Scientist: The target is a GrpB-like predicted nucleotidyltransferase (UPF0157 family) from Ruminococcus.

Target sequence: MSIGMKRGTVFLEEHQTAWEESARTVINDIQSALDGLNADVQHIGSTSVKSIKAKPIIDIAVAVNDLDEVIARNETLAERGIIFRFDERPEHLLYVKGDFEKDTRTHHIHVIPKGSEEWKNYLCFRDYLNEKLSIAKEYEALKLELCEKYGNDRNAYTDAKEDFIRRVTADARKKYADRY

Starting minibinder: REALKVKLYREQAGEELDSPELWALFDRFEAAEAAGDDEEAEQVIEDLTAYLKRNGLMNYDPY

Computed backbone of the complex, before any changes:
Amino acid sequence: MSIGMKRGTVFLEEHQTAWEESARTVINDIQSALDGLNADVQHIGSTSVKSIKAKPIIDIAVAVNDLDEVIARNETLAERGIIFRFDERPEHLLYVKGDFEKDTRTHHIHVIPKGSEEWKNYLCFRDYLNEKLSIAKEYEALKLELCEKYGNDRNAYTDAKEDFIRRVTADARKKYADRY
Amino acid sequence: REALKVKLYREQAGEELDSPELWALFDRFEAAEAAGDDEEAEQVIEDLTAYLKRNGLMNYDPY
């Protein structure tokens, strides 16, 4: 199984080095499309946590000073298969990449302000789980349980993880207080 | 910016879902903006969000 997942479904795969390689490729594409904007572009989410299973969708965070400048690059991003989608979160732009004919998604790209709470949360969650194997395995166990319970309801799956993510992120923010 | 995000999505939504309900939401949004009705525009954004979530079209969990 490579990269990508049909929308609305939930399943987890073993961690794969192909996920890091794919993230690097798309990060380079984003950096090229956003040249001159001083973007900080990083692999985040469960596919960036090496010790656990994850949904085979690559999450990438993009920190910029001005989100409107990224919107101005939408055509350049689209030339690389990176397509704007609606997301209701304030100060958050969402782009997707995938095989749209097969209705699969391979990457979700989250554009947020530099220094934002979201940026710090994404990075510290990743780094904390990569440092703390026992906590990463707790997350994996929770996800496997929820995947069995909500396998055809990705929204319910996502909602059920919220308390764990909030609690762990708070601990990570304390540990890495001034790091990001 | 939320209004801009709705307008940008309207340009590409046909690739995702060609649904009378979705296009009606976009038309409501345009009418609200033309009327300067900020309360209705906000309501349409809420209804659009709920519609997309119910149809499995908006799940972008970064964790």

Colleague: All structures and binding effects here are computed predictions, not laboratory measurements.

Scientist: What does Tyr9→Asp + Pro62→Ala do to the binder?

Colleague: It is expected to be a much weaker binder. In helix 1, Tyr9 lies against target Arg85 and Phe86; aspartate hydrogen-bonds to Phe86's backbone but loses Arg85. In the tail, Ala62 keeps proline's contacts with target His110 and Tyr122. Lost aromatic surface or a floppier tail could be responsible.

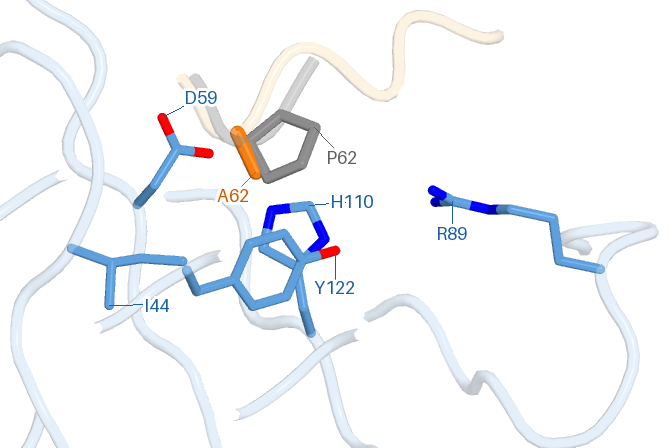
Pro62→Ala near target His110 and Tyr122, with the old side chain gray, the new orange and target residues blue. Throughout, dashed lines are the polar contacts of just the one model drawn; some don't hold up in repeat predictions, and the text doesn't count them.

Scientist: And Gln12→Thr + Tyr60→Phe?

Colleague: This candidate is expected to be a stronger binder and becomes the baseline. In helix 1, Thr12 keeps a hydrogen bond to target Arg85, adds one to Phe84's backbone and touches Ile83. In the tail, Phe60 lacks tyrosine's hydroxyl but still meets target Leu94 and His108. Either mutation could explain the gain.

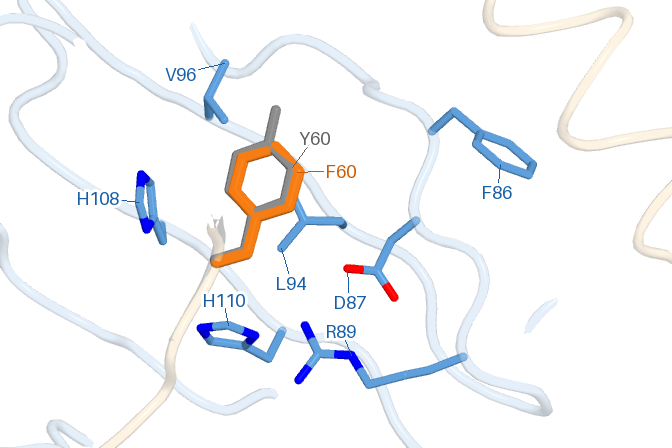
Tyr60→Phe near target Leu94, Val96 and His108.

Scientist: What about Phe60→Met?

Colleague: Predicted binding is about the same, so the baseline stays. Methionine also reaches target Leu94 and His108, though the backbone hydrogen bond to Arg89 disappears. A flexible hydrophobic chain seems adequate in this setting.

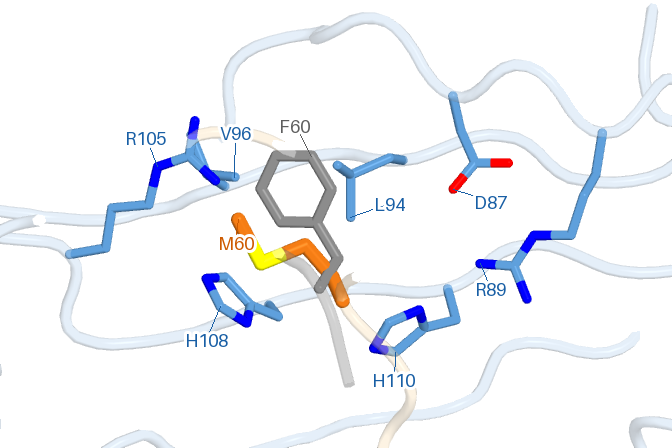
Phe60→Met near target Arg89, Leu94 and His108.

Scientist: Met58→Arg + Asp61→Glu?

Colleague: It is expected to be a comparable binder, and neither tail mutation is kept. Met58 rests on target Phe86, which arginine only grazes. Glu61 trades aspartate's salt bridge with target Lys161 for one with Arg89, so the acid still finds a positive partner.

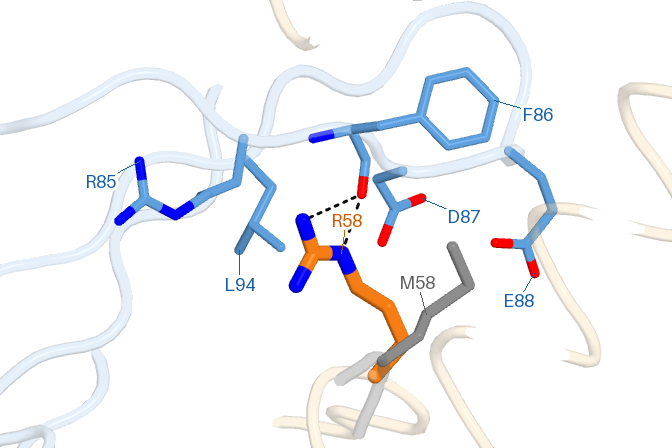
Met58→Arg near target Phe86 and Asp87.

Scientist: How does Asn59→Asp fare?

Colleague: Predicted strength hardly moves, and the baseline holds. In the tail, asparagine hydrogen-bonds to target Asn155, Thr158 and Arg154's backbone. Aspartate keeps the Thr158 bond and forms salt bridges with Lys55 and Arg154, apparently an even exchange.

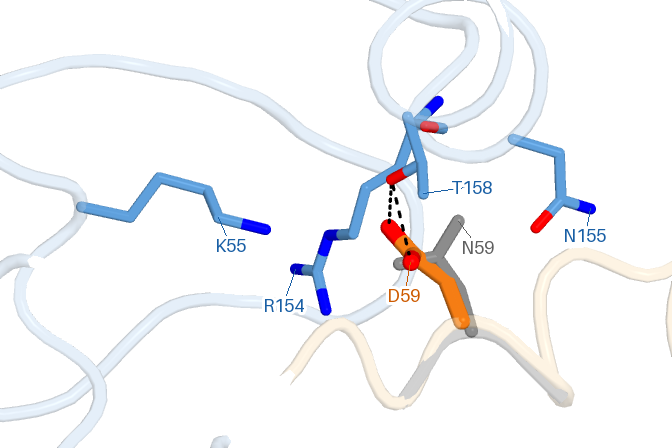
Asn59→Asp among target Lys55, Arg154, Asn155 and Thr158.

Scientist: And Phe60→Trp?

Colleague: The candidate is expected to be a similar binder, so phenylalanine stays. The larger ring touches target Arg85 and Val96 besides Leu94 and His108, but the backbone bond to Arg89 goes. There seems to be room for bulk, without reward.

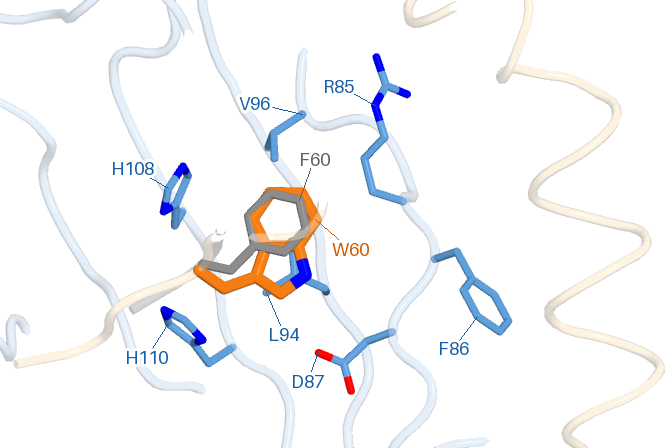
Phe60→Trp near target Arg85, Leu94, Val96 and His108.

Scientist: What happens with Val6→Asp + Lys53→Tyr?

Colleague: That is expected to be a far weaker binder. In the baseline, helix 1's Val6 touches target Phe86, and helix 3's Lys53 pairs with target Glu88. The candidate cannot be placed reliably, so its contacts are unknown. A charge against Phe86 is plausibly costly, but the mutations aren't separated.

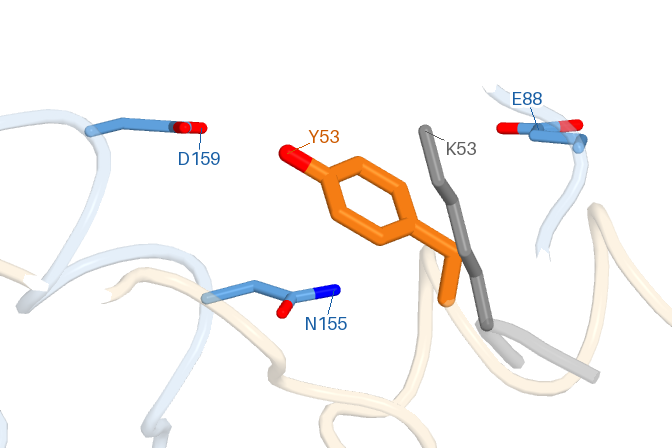
Lys53→Tyr near target Glu88 and Asn155.

Scientist: Glu15→Arg?

Colleague: We can expect a stronger binder, and it becomes the baseline. Neither side chain at this loop position touches the target consistently. Nearby, binder Thr12 gains a backbone hydrogen bond to target Arg85. The charge reversal may act indirectly; direct contacts don't explain it.

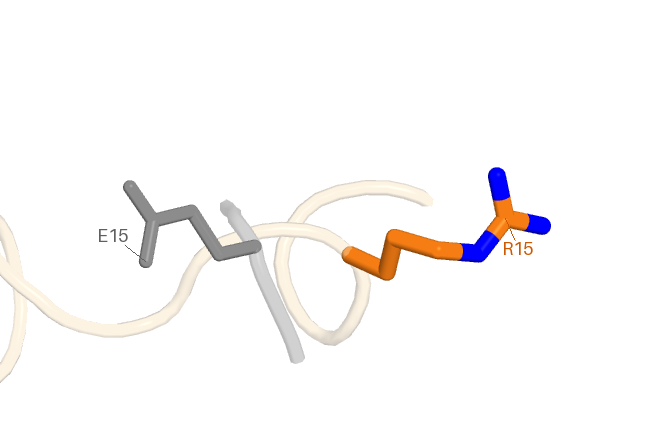
Glu15→Arg, with no target residue close enough to draw.

Scientist: How about Leu17→Val + Phe60→Met?

Colleague: This is expected to be a weaker binder. Loop residue Leu17 has no lasting target contact, and valine merely brushes target Arg7. Met60 loses target Val96, which Phe60 touches in this baseline, and the Arg89 bond. Binder Glu16 also loses its salt bridge to Arg7. Either mutation could contribute.

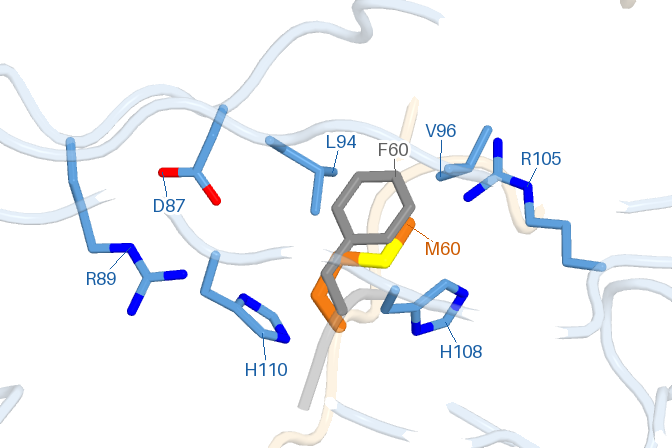
Phe60→Met near target Arg89, Leu94 and Val96.

Scientist: And Leu8→Glu + Phe60→Met?

Colleague: The pair is expected to give a weaker binder. In helix 1, Glu8 keeps leucine's contacts with target Ile71 and Phe84 and hydrogen-bonds to Asn74, but puts a charge on a hydrophobic patch. Met60 retains the hydrophobic contacts while losing the Arg89 bond. Their effects can't be separated.

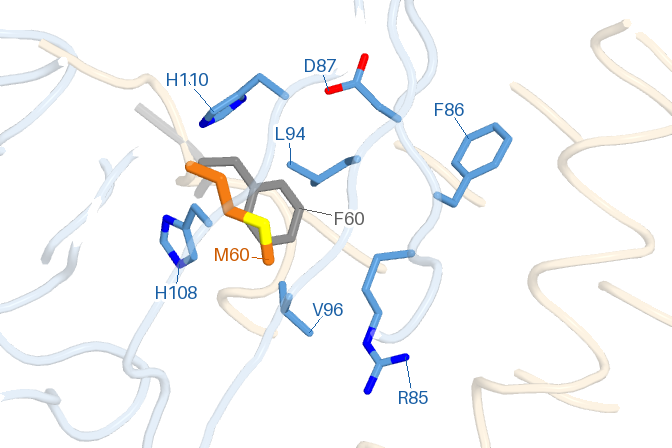
Phe60→Met near target Leu94, Val96 and His108.

Scientist: Asn59→Asp + Phe60→Met?

Colleague: Again, the expectation is a weaker binder. Asp59 forms salt bridges with target Lys55 and Arg154 but gives up asparagine's hydrogen bonds. Met60 leaves target Leu94, Val96 and His108, only skimming Asp87 and Arg89. Each mutation was neutral on the earlier baseline, so the combination or the background may matter.

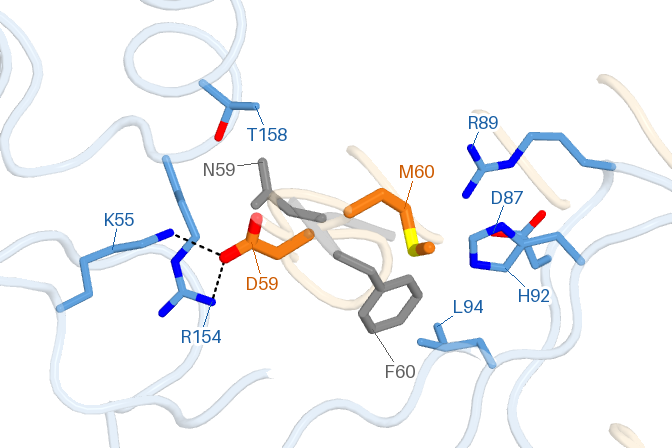
Asn59→Asp + Phe60→Met near target Lys55, Arg89, Leu94 and Arg154.

Scientist: What about Glu2→Leu + Arg15→Met?

Colleague: It is expected to be a weaker binder, despite added contacts. Helix 1's Glu2 only skirts the target, whereas leucine settles against its Phe86, Glu88 and Pro90. Met15 reaches target Ile83 and Phe100. However, binder Glu16 and Lys53 lose their salt bridges to target Arg7 and Glu88, and removing Arg15 may undo its benefit.

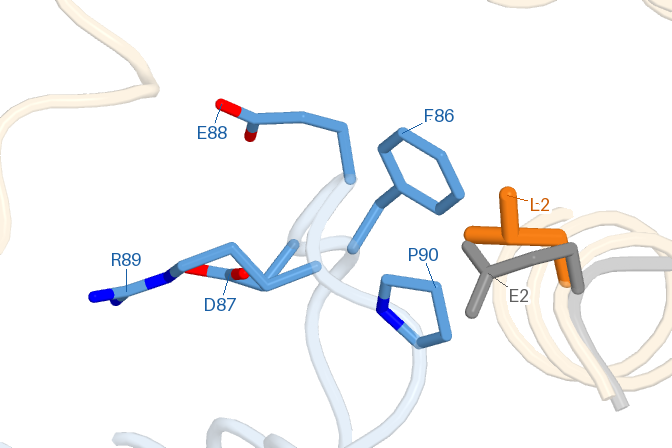
Glu2→Leu near target Phe86, Glu88 and Pro90.

Scientist: Leu57→Ile + Tyr63→Ser?

Colleague: A much weaker binder is expected. Loop residue Leu57 hardly meets the target, while Ile57's backbone bonds to target Arg105. Terminal Tyr63 lies against target Tyr122, Phe125 and Ile165. Serine keeps the backbone bonds to Ser46 and Tyr139 but loses Tyr122, and binder Asp61 loses its bridge to target Lys161. The missing ring is a likely, though unisolated, cause.

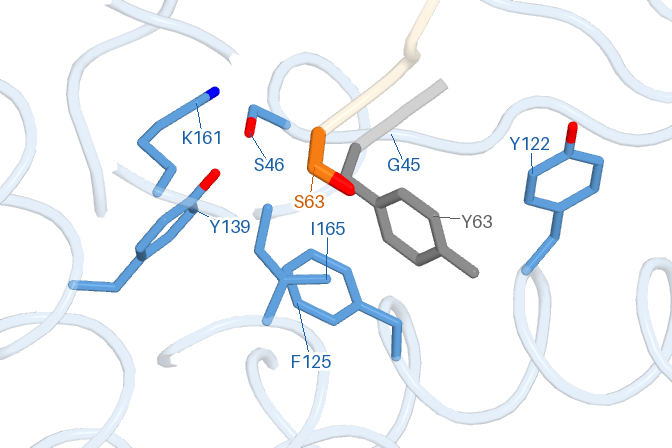
Tyr63→Ser near target Tyr122, Phe125 and Ile165.

Scientist: And Phe60→Met alone, on this baseline?

Colleague: Here it is expected to be a weaker binder. Methionine abandons target Leu94, Val96 and His108, and the salt bridges to target Arg7 and Glu88 disappear. It could therefore account for the declines in the pairs containing it. The contacts don't reveal why it was tolerated before Arg15 arrived.

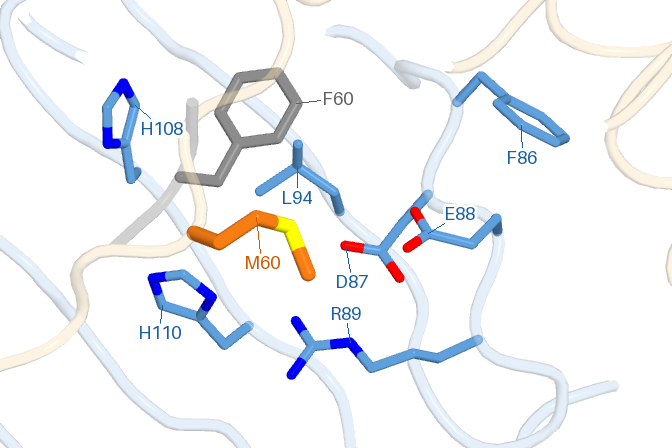
Phe60→Met near target Asp87, Arg89, Leu94 and His108.

Scientist: What of Leu4→Val + Tyr63→Phe?

Colleague: Expect an equivalent binder; the baseline stands. In helix 1, the shorter Val4 nearly loses leucine's contact with target Ile71. Phe63 preserves tyrosine's contacts and adds target Asn121, suggesting that the ring matters more than the hydroxyl.

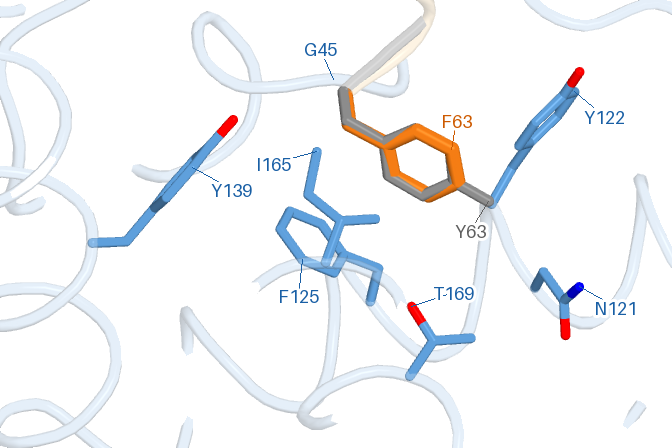
Tyr63→Phe near target Asn121, Tyr122, Phe125 and Ile165.

Scientist: Asn59→Asp alone, with Arg15 present?

Colleague: Predicted binding is essentially unchanged, so asparagine stays. Aspartate keeps the hydrogen bond to target Thr158, and a salt bridge to Arg154 replaces the bond to its backbone. This polar site seems to accept either residue.

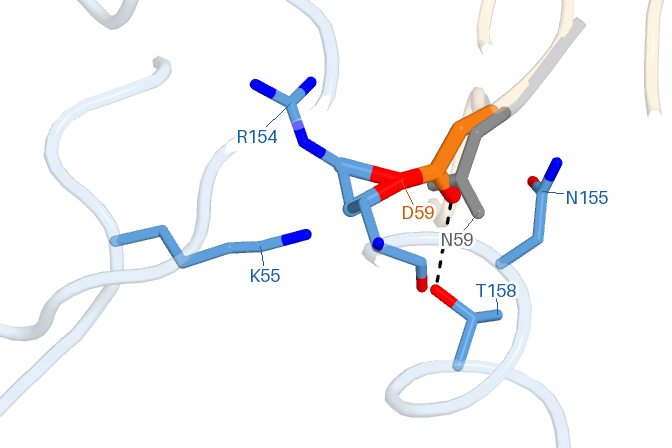
Asn59→Asp near target Arg154, Asn155 and Thr158.

Scientist: How does Leu52→Gln do?

Colleague: The candidate is expected to be a far weaker binder. From helix 3, Leu52 presses against target Phe86. Glutamine hydrogen-bonds to that residue's backbone instead, and binder Met58 loses its Phe86 contact too. A polar bond apparently cannot replace hydrophobic cover for this ring.

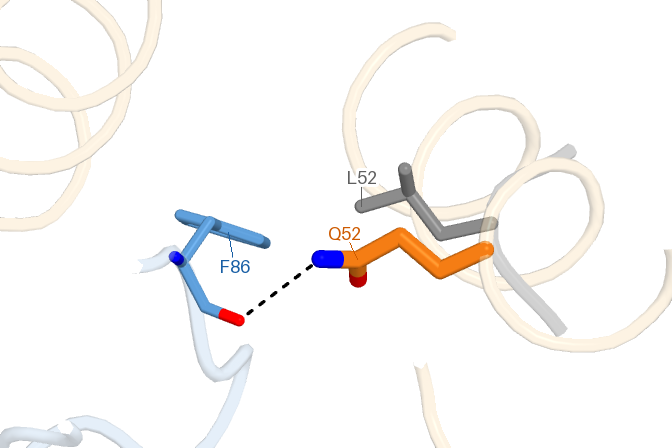
Leu52→Gln beside target Phe86.

Scientist: And Leu52→Val?

Colleague: It is expected to be a weaker binder, though less severely than with glutamine. Valine is hydrophobic but scarcely reaches target Phe86, and the salt bridges to target Arg7 and Glu88 vanish. Both length and nonpolar character seem to count.

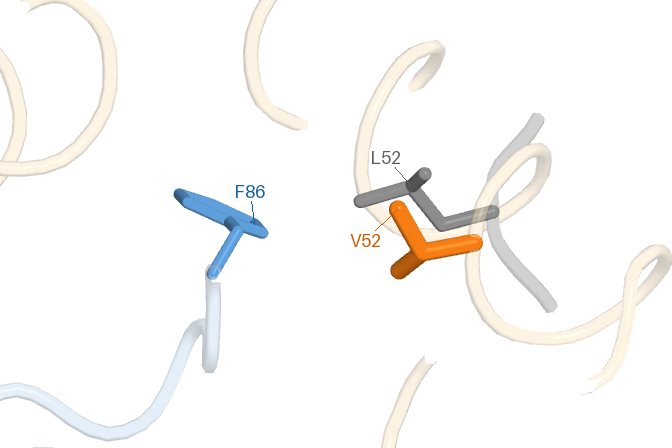
Leu52→Val beside target Phe86.

Scientist: Which design is best overall?

Colleague: The one carrying Gln12→Thr + Tyr60→Phe + Glu15→Arg. It is expected to be a stronger binder than the start, with a confidently modelled interface.

Final sequence: REALKVKLYRETAGRELDSPELWALFDRFEAAEAAGDDEEAEQVIEDLTAYLKRNGLMNFDPY

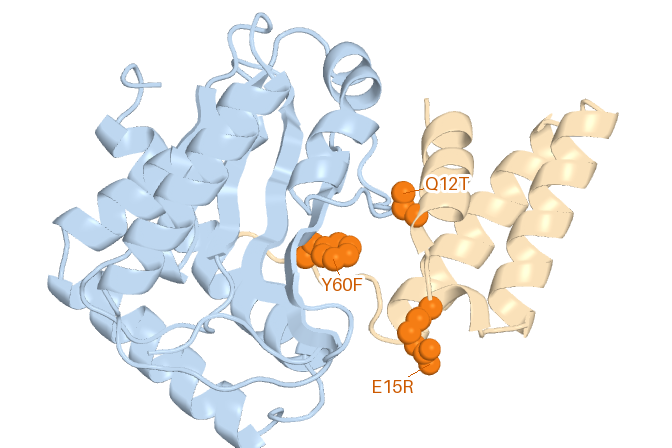
The final complex, with the target pale blue, the binder pale orange and side chains differing from the start as orange spheres.

Scientist: So what does this target want from a binder?

Colleague: The predictions favor hydrophobic cover for target Phe86, supplied by binder Val6, Tyr9, Leu48, Leu52 and Met58. The clearest evidence is at 52, where leucine beats both a shorter and a polar residue.

In the binder's tail, they favor an aromatic ring at 60 against target Leu94, Val96 and His108, and tyrosine or phenylalanine at 63 against Tyr122, Phe125 and Ile165. Position 59 accepts asparagine or aspartate.

Around these, the best design has Lys5 and Thr12 bonding to the target's backbone, and complementary charges: binder Arg1 with target Asp68 and Glu91, Glu16 with Arg7 and Arg85, Lys53 with Glu88, and Asp61 with Lys161. Arginine is favored at 15 despite lacking a steady contact.

The predictions argue against glutamine or valine at 52 and, with Arg15 present, methionine at 60. Acids at 6, 8 or 9 and serine at 63 also look risky, though each appears only alongside another mutation.